User: The target is HPr from Streptomyces, a phosphocarrier protein of the bacterial phosphotransferase system.

Target sequence: MTDAPRAPLNTYYTEEQDIPTVERRLVVTEKAGLHARPAALFAQTAARYEGEVTVARSPEPADRPGAGREVSARSVLSLMTLNIRCGDEIVIRARGADGAEVVDALAAIAAPPPA

Starting antibody Fv: VH: QVQLQESGPGLVKPSETLSLTCTVSGGSIDPDSYHWGWIRQPPGKGLEWIGSIYGSGTTNYNPSLKSRVTISVDTSKNQFSLKMNSMTAADTAVYYCARIPDGDYENGDDDLVGALDYWGQGTLVTVSS VL: QSALTQPPSVSGAPGQRVAISCTGSSANIGEGLGVHWYQQLPRTAPKLLIYGNNKRPSGVPDRFSGSQSGTSASLVITGLQPEDEADYFCQSYDDDDIPLVFGTGTKVTVL

Folding the sequences together gives this model.
Amino acid sequence: MTDAPRAPLNTYYTEEQDIPTVERRLVVTEKAGLHARPAALFAQTAARYEGEVTVARSPEPADRPGAGREVSARSVLSLMTLNIRCGDEIVIRARGADGAEVVDALAAIAAPPPA
Amino acid sequence: QVQLQESGPGLVKPSETLSLTCTVSGGSIDPDSYHWGWIRQPPGKGLEWIGSIYGSGTTNYNPSLKSRVTISVDTSKNQFSLKMNSMTAADTAVYYCARIPDGDYENGDDDLVGALDYWGQGTLVTVSS
Amino acid sequence: QSALTQPPSVSGAPGQRVAISCTGSSANIGEGLGVHWYQQLPRTAPKLLIYGNNKRPSGVPDRFSGSQSGTSASLVITGLQPEDEADYFCQSYDDDDIPLVFGTGTKVTVL
């Protein structure tokens, strides 16, 4: 009788460091990039998630402000400082329970499926 | 009701560093809901945003000032601070701290995002020898 | 330009209507997060007057109203009163290197 119970990760895990960070690297296909309305939707989606969620734009092109900075995905204002445009590469990181689910939801905003 | 109060020296010598603190009362510095910002106004002139900090970490600075500005937060004291190096006479101004809704904002009024909904009273900083 | 353009001054008699323009670009007013307005009474800190183009915080009288169209915004004061004599600033979030930008300011004089 050696199998641990199949309970949710709430009674056996008392330290958040046991929950891995989910990382997703993707190219933004949203035509407006992550500005104004898409940024607000992205941030609202991240804000419903209890764990930490961050985003960074890849350093290329380095001459645009915000390259390589990692910011909270909950913050509309911080997202806009990354100057994320269609075609840019971004990295989304989520820590905590359900990180894969929030990353999938955020990816769908930044790179929506074809209509 | 949230209140903000600036404190720090009113006189700074040229080339020295300005250090100001904003104390928040009637609410807490919440890392998920607000930026905490610094704005200045030269006497008789307009308003200039200096920079802001989101919760405990992410900073945004006016590019024209970025090389000499540091904003930090101390959540245990419910304070955030401004340091500005290499002060000159052109930096003489009233300095304000302010709260800026963002993030996991209570009541969800998205139209407040980016507004400065509460301001400190302001403190005059004069740069003179 | 890194500032929103406002007229330097407007004036009106008590009871009249005044309007303050705030002109920007597609990078801020046209595609931004909305325009906010502040009233600054003499020797006091600014106070939020209008947010999100046209919404009033609690305690702001309905004679203050705001609107936005294209790359411009407007603050209108109807029924002008002596206590409305102040400086008024618009503010938006900018898509360029200066994310938070104020207007140049307008002094309202009550005659």

Where does the antibody sit?

Advisor: On helical residues including V76, L77, M80 and T81, and nearby loops carrying H35 and S75. Target residues have no prefix; H: and L: mark the antibody's heavy and light chains, each numbered sequentially. All structures and outcomes here are computed predictions, not laboratory measurements.

User: The first round pairs H:D32S with L:L33Y. The aspartate grazes R74, and the leucine rests on A36, V76 and M80. What happens?

Advisor: Predicted affinity is lower. The serine still grazes R74, and H:N60 gains a hydrogen bond to S78, but the tyrosine loses V76. Its ring may fit this nonpolar patch poorly.

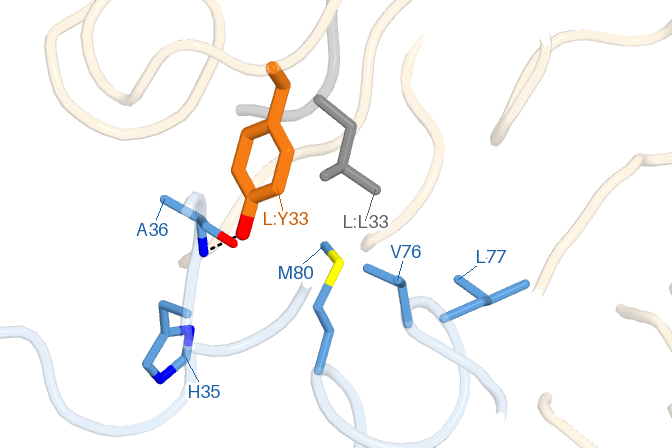
L:L33Y beside A36, V76 and M80, with the old side chain gray, the new one orange and target residues blue. Here and below, any dashes link polar atoms that lie close in one sampled model; the text goes by what most predictions agree on, which may be fewer bonds.

User: What about H:D102T with H:D110T? In CDR-H3, H:D102 hydrogen-bonds to S75 and the backbone of V76 and L77; H:D110 bonds to Q44.

Advisor: A predicted loss. H:T102 keeps only backbone-to-backbone bonds, and H:T110 has no steady contact. Threonine probably cannot replace a carboxylate that accepts hydrogen bonds at the start of a helix.

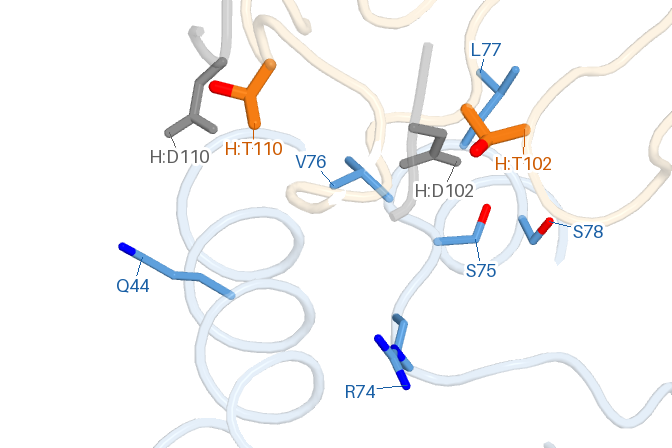
H:D102T and H:D110T with Q44, S75, V76 and L77.

User: And H:D102T with H:N60L, whose asparagine hydrogen-bonds to R69 and T81?

Advisor: This is predicted to bind far more weakly, and no reliable pose emerges. Removing polar anchors from two loops may be too much.

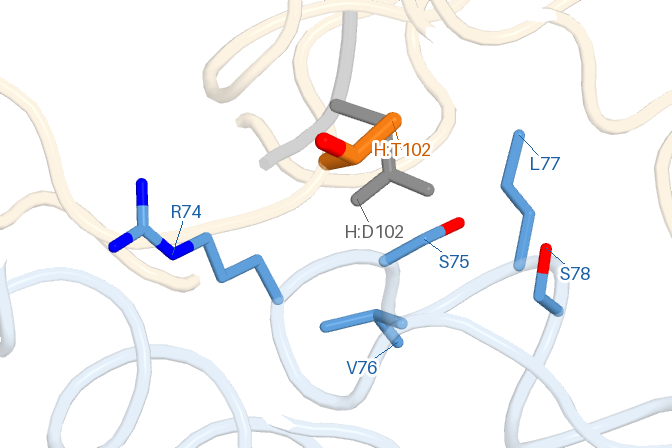
H:D102T beside S75, V76 and L77.

User: Next come H:G103L and L:P99V. The glycine brushes R74 and S75; the proline lies against T81.

Advisor: A predicted gain, so both enter the working design. H:L103 reaches A43, Q44 and V76, plausibly filling space that glycine leaves empty. L:V99 has no lasting contact, but L:I98 takes over T81.

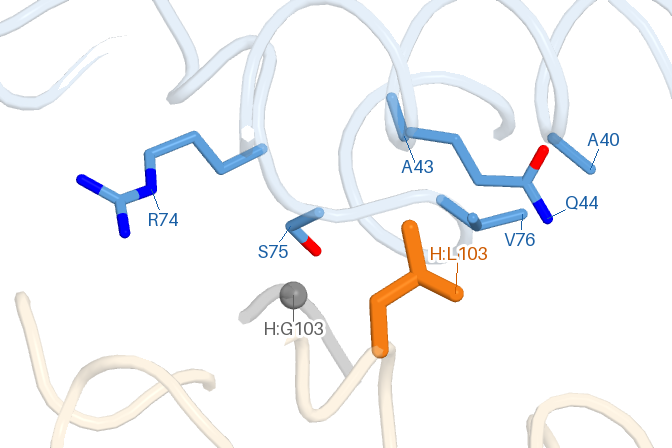
H:G103L with A43, Q44 and V76.

User: How do H:D102L and L:Y93N fare? They replace the aspartate at S75 and a tyrosine lying on L77 and M80.

Advisor: Predicted affinity is far lower, with no trustworthy pose. Leucine's side chain cannot hydrogen-bond, and asparagine likely covers the nonpolar pair poorly.

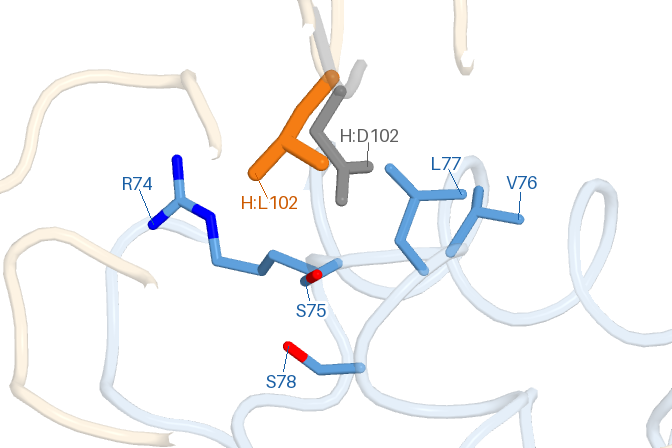
H:D102L overlaid on the earlier pose, near S75, V76 and L77.

User: Consider H:H35L with H:Y54V. The histidine bonds to S75 and touches L77; the tyrosine leans on S75.

Advisor: They are predicted to weaken binding. H:L35 keeps L77 but loses the hydrogen bond, while H:V54 only skims S78. S75 probably benefits from that polar partner.

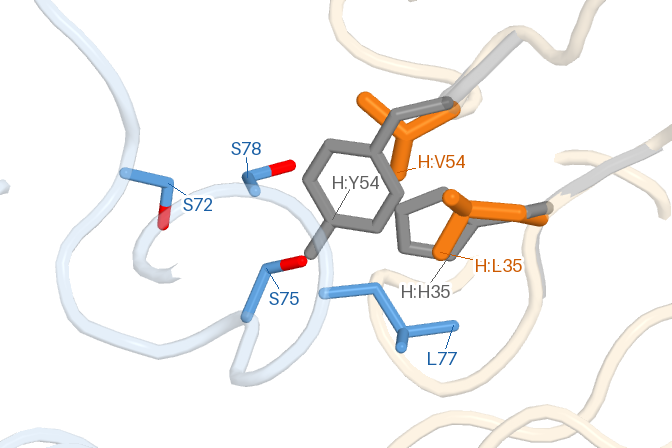
H:H35L and H:Y54V with S75, L77 and S78.

User: What if H:D102S and L:Y93S put serines against S75 and the L77–M80 surface?

Advisor: The predicted loss is large, and the pose is uncertain. Serine is polar, but presumably too small to replace either the carboxylate or the ring.

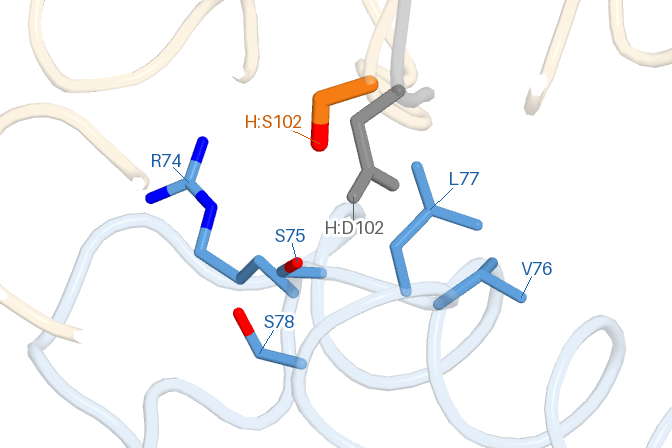
H:D102S overlaid on the earlier pose, near S75, V76 and L77.

User: Now H:V113F and L:L33V. The valine touches V76 and L77, and the leucine A36 and M80.

Advisor: The pair is predicted to bind much more weakly. H:F113 adds M80, while L:V33 loses A36. Contacts alone don't explain so large a drop, though the ring may crowd the interface.

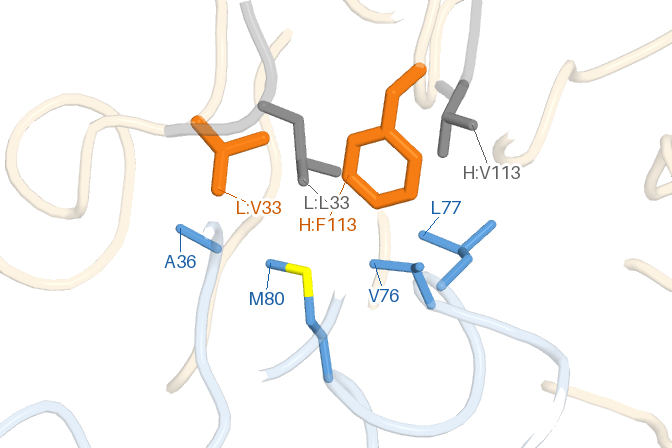
H:V113F and L:L33V with A36, V76, L77 and M80.

User: What of L:G32I and L:D95N? The glycine just reaches A36, and the aspartate sits against target H35.

Advisor: Predicted affinity is essentially unchanged, so neither is kept. L:I32 skims M80 and L:N95 hydrogen-bonds to H35, which suggests this edge doesn't need the charge.

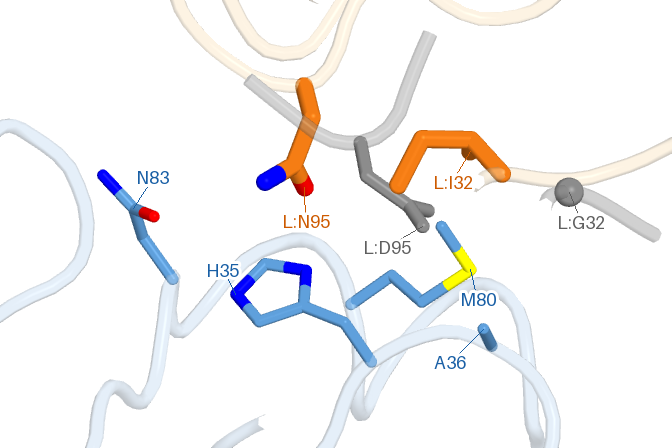
L:D95N and L:G32I with target H35, A36 and M80.

User: And H:D102V with L:I98N? That swaps the aspartate at S75 and an isoleucine touching M80, T81 and N83.

Advisor: A large predicted loss. H:V102 makes only glancing contacts, and L:N98 trades its packing for a hydrogen bond to N83. H:L103 also loses V76 and H:V113 loses L77, so the aspartate may help seat the whole loop.

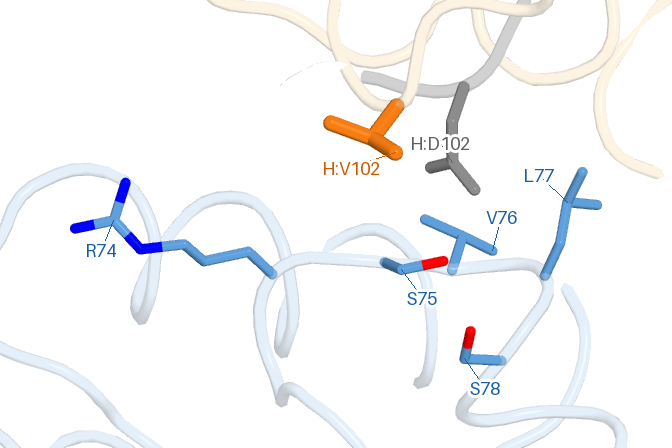
H:D102V beside R74, S75 and V76.

User: H:Y54R and L:D95F alter residues resting on S75 and target H35, respectively. What follows?

Advisor: Predicted binding stays about level, and the working design stands. The arginine brushes S72, S75 and S78. The phenylalanine keeps H35 and bonds to N83 through the backbone, while H:D102 loses its bond to L77. Both mutated positions seem tolerant.

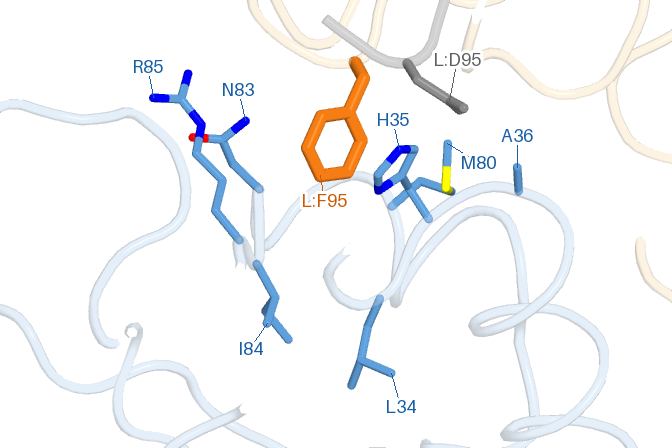
L:D95F with target H35 and N83.

User: How about H:I100Y and L:L33D? The isoleucine grazes L77; the leucine covers A36 and M80.

Advisor: Predicted affinity falls sharply. H:Y100 settles on L77, and H:T58 and H:N60 gain hydrogen bonds, but L:D33 hardly reaches M80. A charge on this nonpolar patch is probably costly, though the tyrosine could also crowd it.

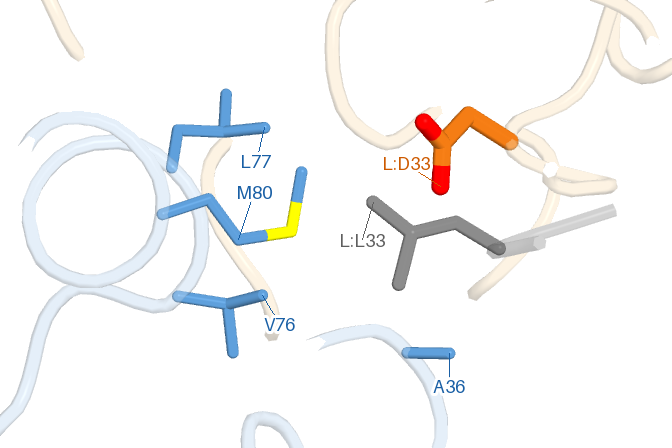
L:L33D with A36, V76 and M80.

User: Take H:Y105E and H:N107S. The tyrosine touches A47, and the asparagine has no stable contact.

Advisor: This is predicted to bind more tightly, and both mutations carry forward. H:E105 keeps A47 and forms a salt bridge with R74, the likeliest reason. H:S107 stays free, H:G108's backbone bonds to Q44, and H:L103 loses V76.

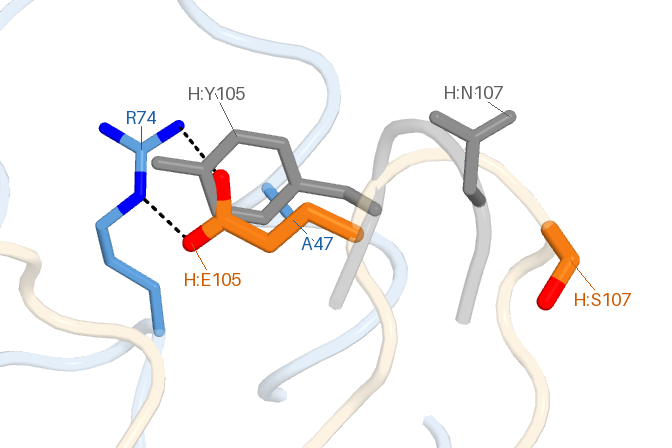
H:Y105E and H:N107S with A47 and R74.

User: What do H:Y54T and L:Y93F do? These tyrosines rest on S75 and on L77 and M80, respectively.

Advisor: They are predicted to strengthen binding and join the working design. H:T54 only skims S78, while L:F93 keeps both partners. Shedding a hydroxyl may suit that nonpolar surface, but the contacts don't explain the gain.

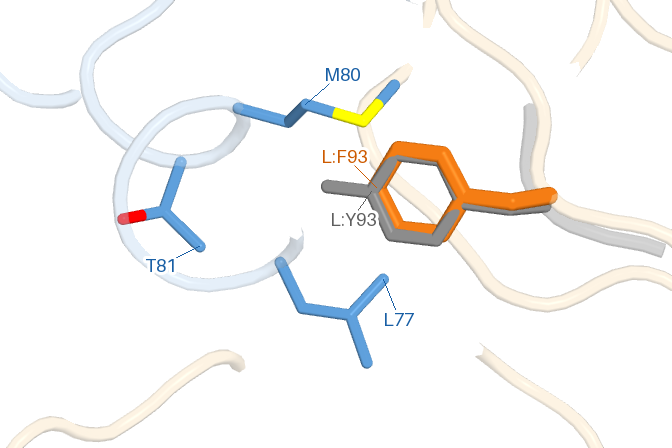
L:Y93F with L77, M80 and T81.

User: And L:L33V with L:F93L? The leucine now touches A36, V76 and M80, with a backbone bond to R37; the ring covers L77 and M80.

Advisor: Predicted affinity is lower. L:L93 retains both contacts, but L:V33 keeps only A36. Valine seems too short to span the patch.

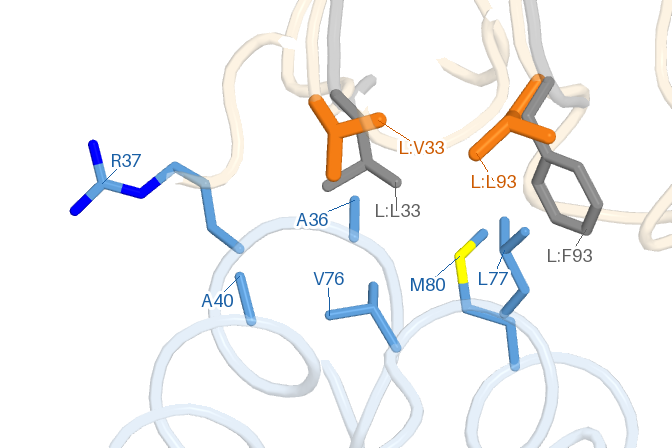
L:L33V and L:F93L with A36, V76, L77 and M80.

User: What about H:N60L, at an asparagine now resting on T81, with L:L33K at that same leucine?

Advisor: They are predicted to bind more weakly. H:L60 keeps T81, but L:K33 only grazes A36. H:D110 gains A40 yet loses a salt bridge with R37, while L:D96 forms one with R85. Lysine's charge likely suits the patch poorly.

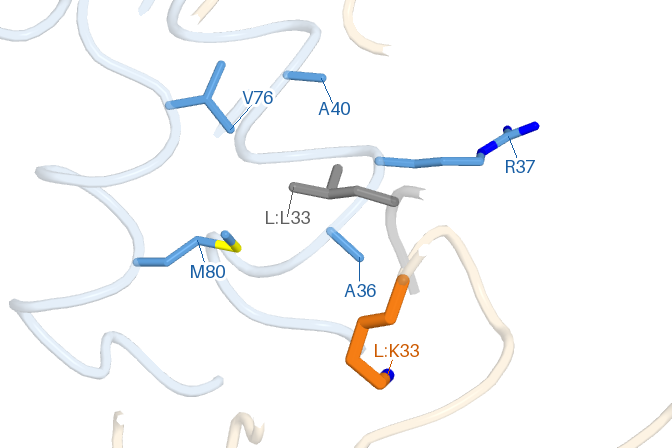
L:L33K with A36, R37, V76 and M80.

User: Which design comes out best?

Advisor: The one carrying H:Y54T, H:G103L, H:Y105E, H:N107S, L:Y93F and L:P99V. It is predicted to bind far more tightly than the start, with a confidently modelled interface.

Its sequence: VH: QVQLQESGPGLVKPSETLSLTCTVSGGSIDPDSYHWGWIRQPPGKGLEWIGSITGSGTTNYNPSLKSRVTISVDTSKNQFSLKMNSMTAADTAVYYCARIPDLDEESGDDDLVGALDYWGQGTLVTVSS VL: QSALTQPPSVSGAPGQRVAISCTGSSANIGEGLGVHWYQQLPRTAPKLLIYGNNKRPSGVPDRFSGSQSGTSASLVITGLQPEDEADYFCQSFDDDDIVLVFGTGTKVTVL

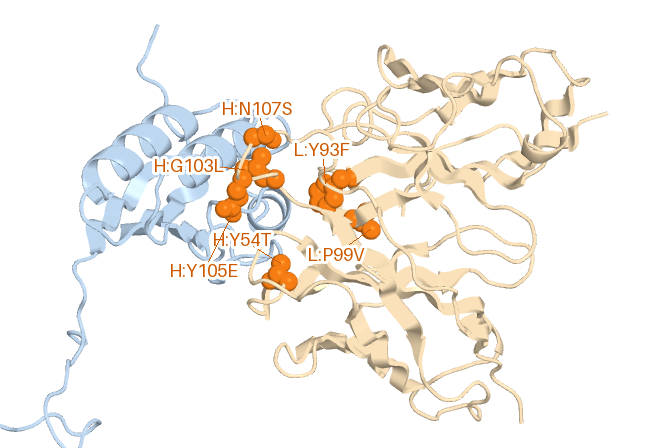
The final complex, with the target pale blue, the antibody pale orange and changed side chains as orange spheres.

User: So what does this target want?

Advisor: Every mutation comes paired, so individual roles are inferred. The predictions favor aspartate at H:102, bonding to S75 and the V76–L77 backbone, with histidine at H:35 also holding S75.

They favor well-fitted nonpolar side chains around V76, L77, M80 and T81: leucine at L:33, phenylalanine at L:93, isoleucine at L:98 and valine at H:113. Leucine at H:103 extends that packing to A43 and Q44. At the rim, they favor acids, with H:E105 facing R74 and H:D110 facing R37 and Q44. H:54 and L:95 appear more permissive.

They argue against replacing H:D102, putting a charge or a differently sized residue at L:33, small polar residues at L:93, and probably aromatic bulk at H:100 or H:113.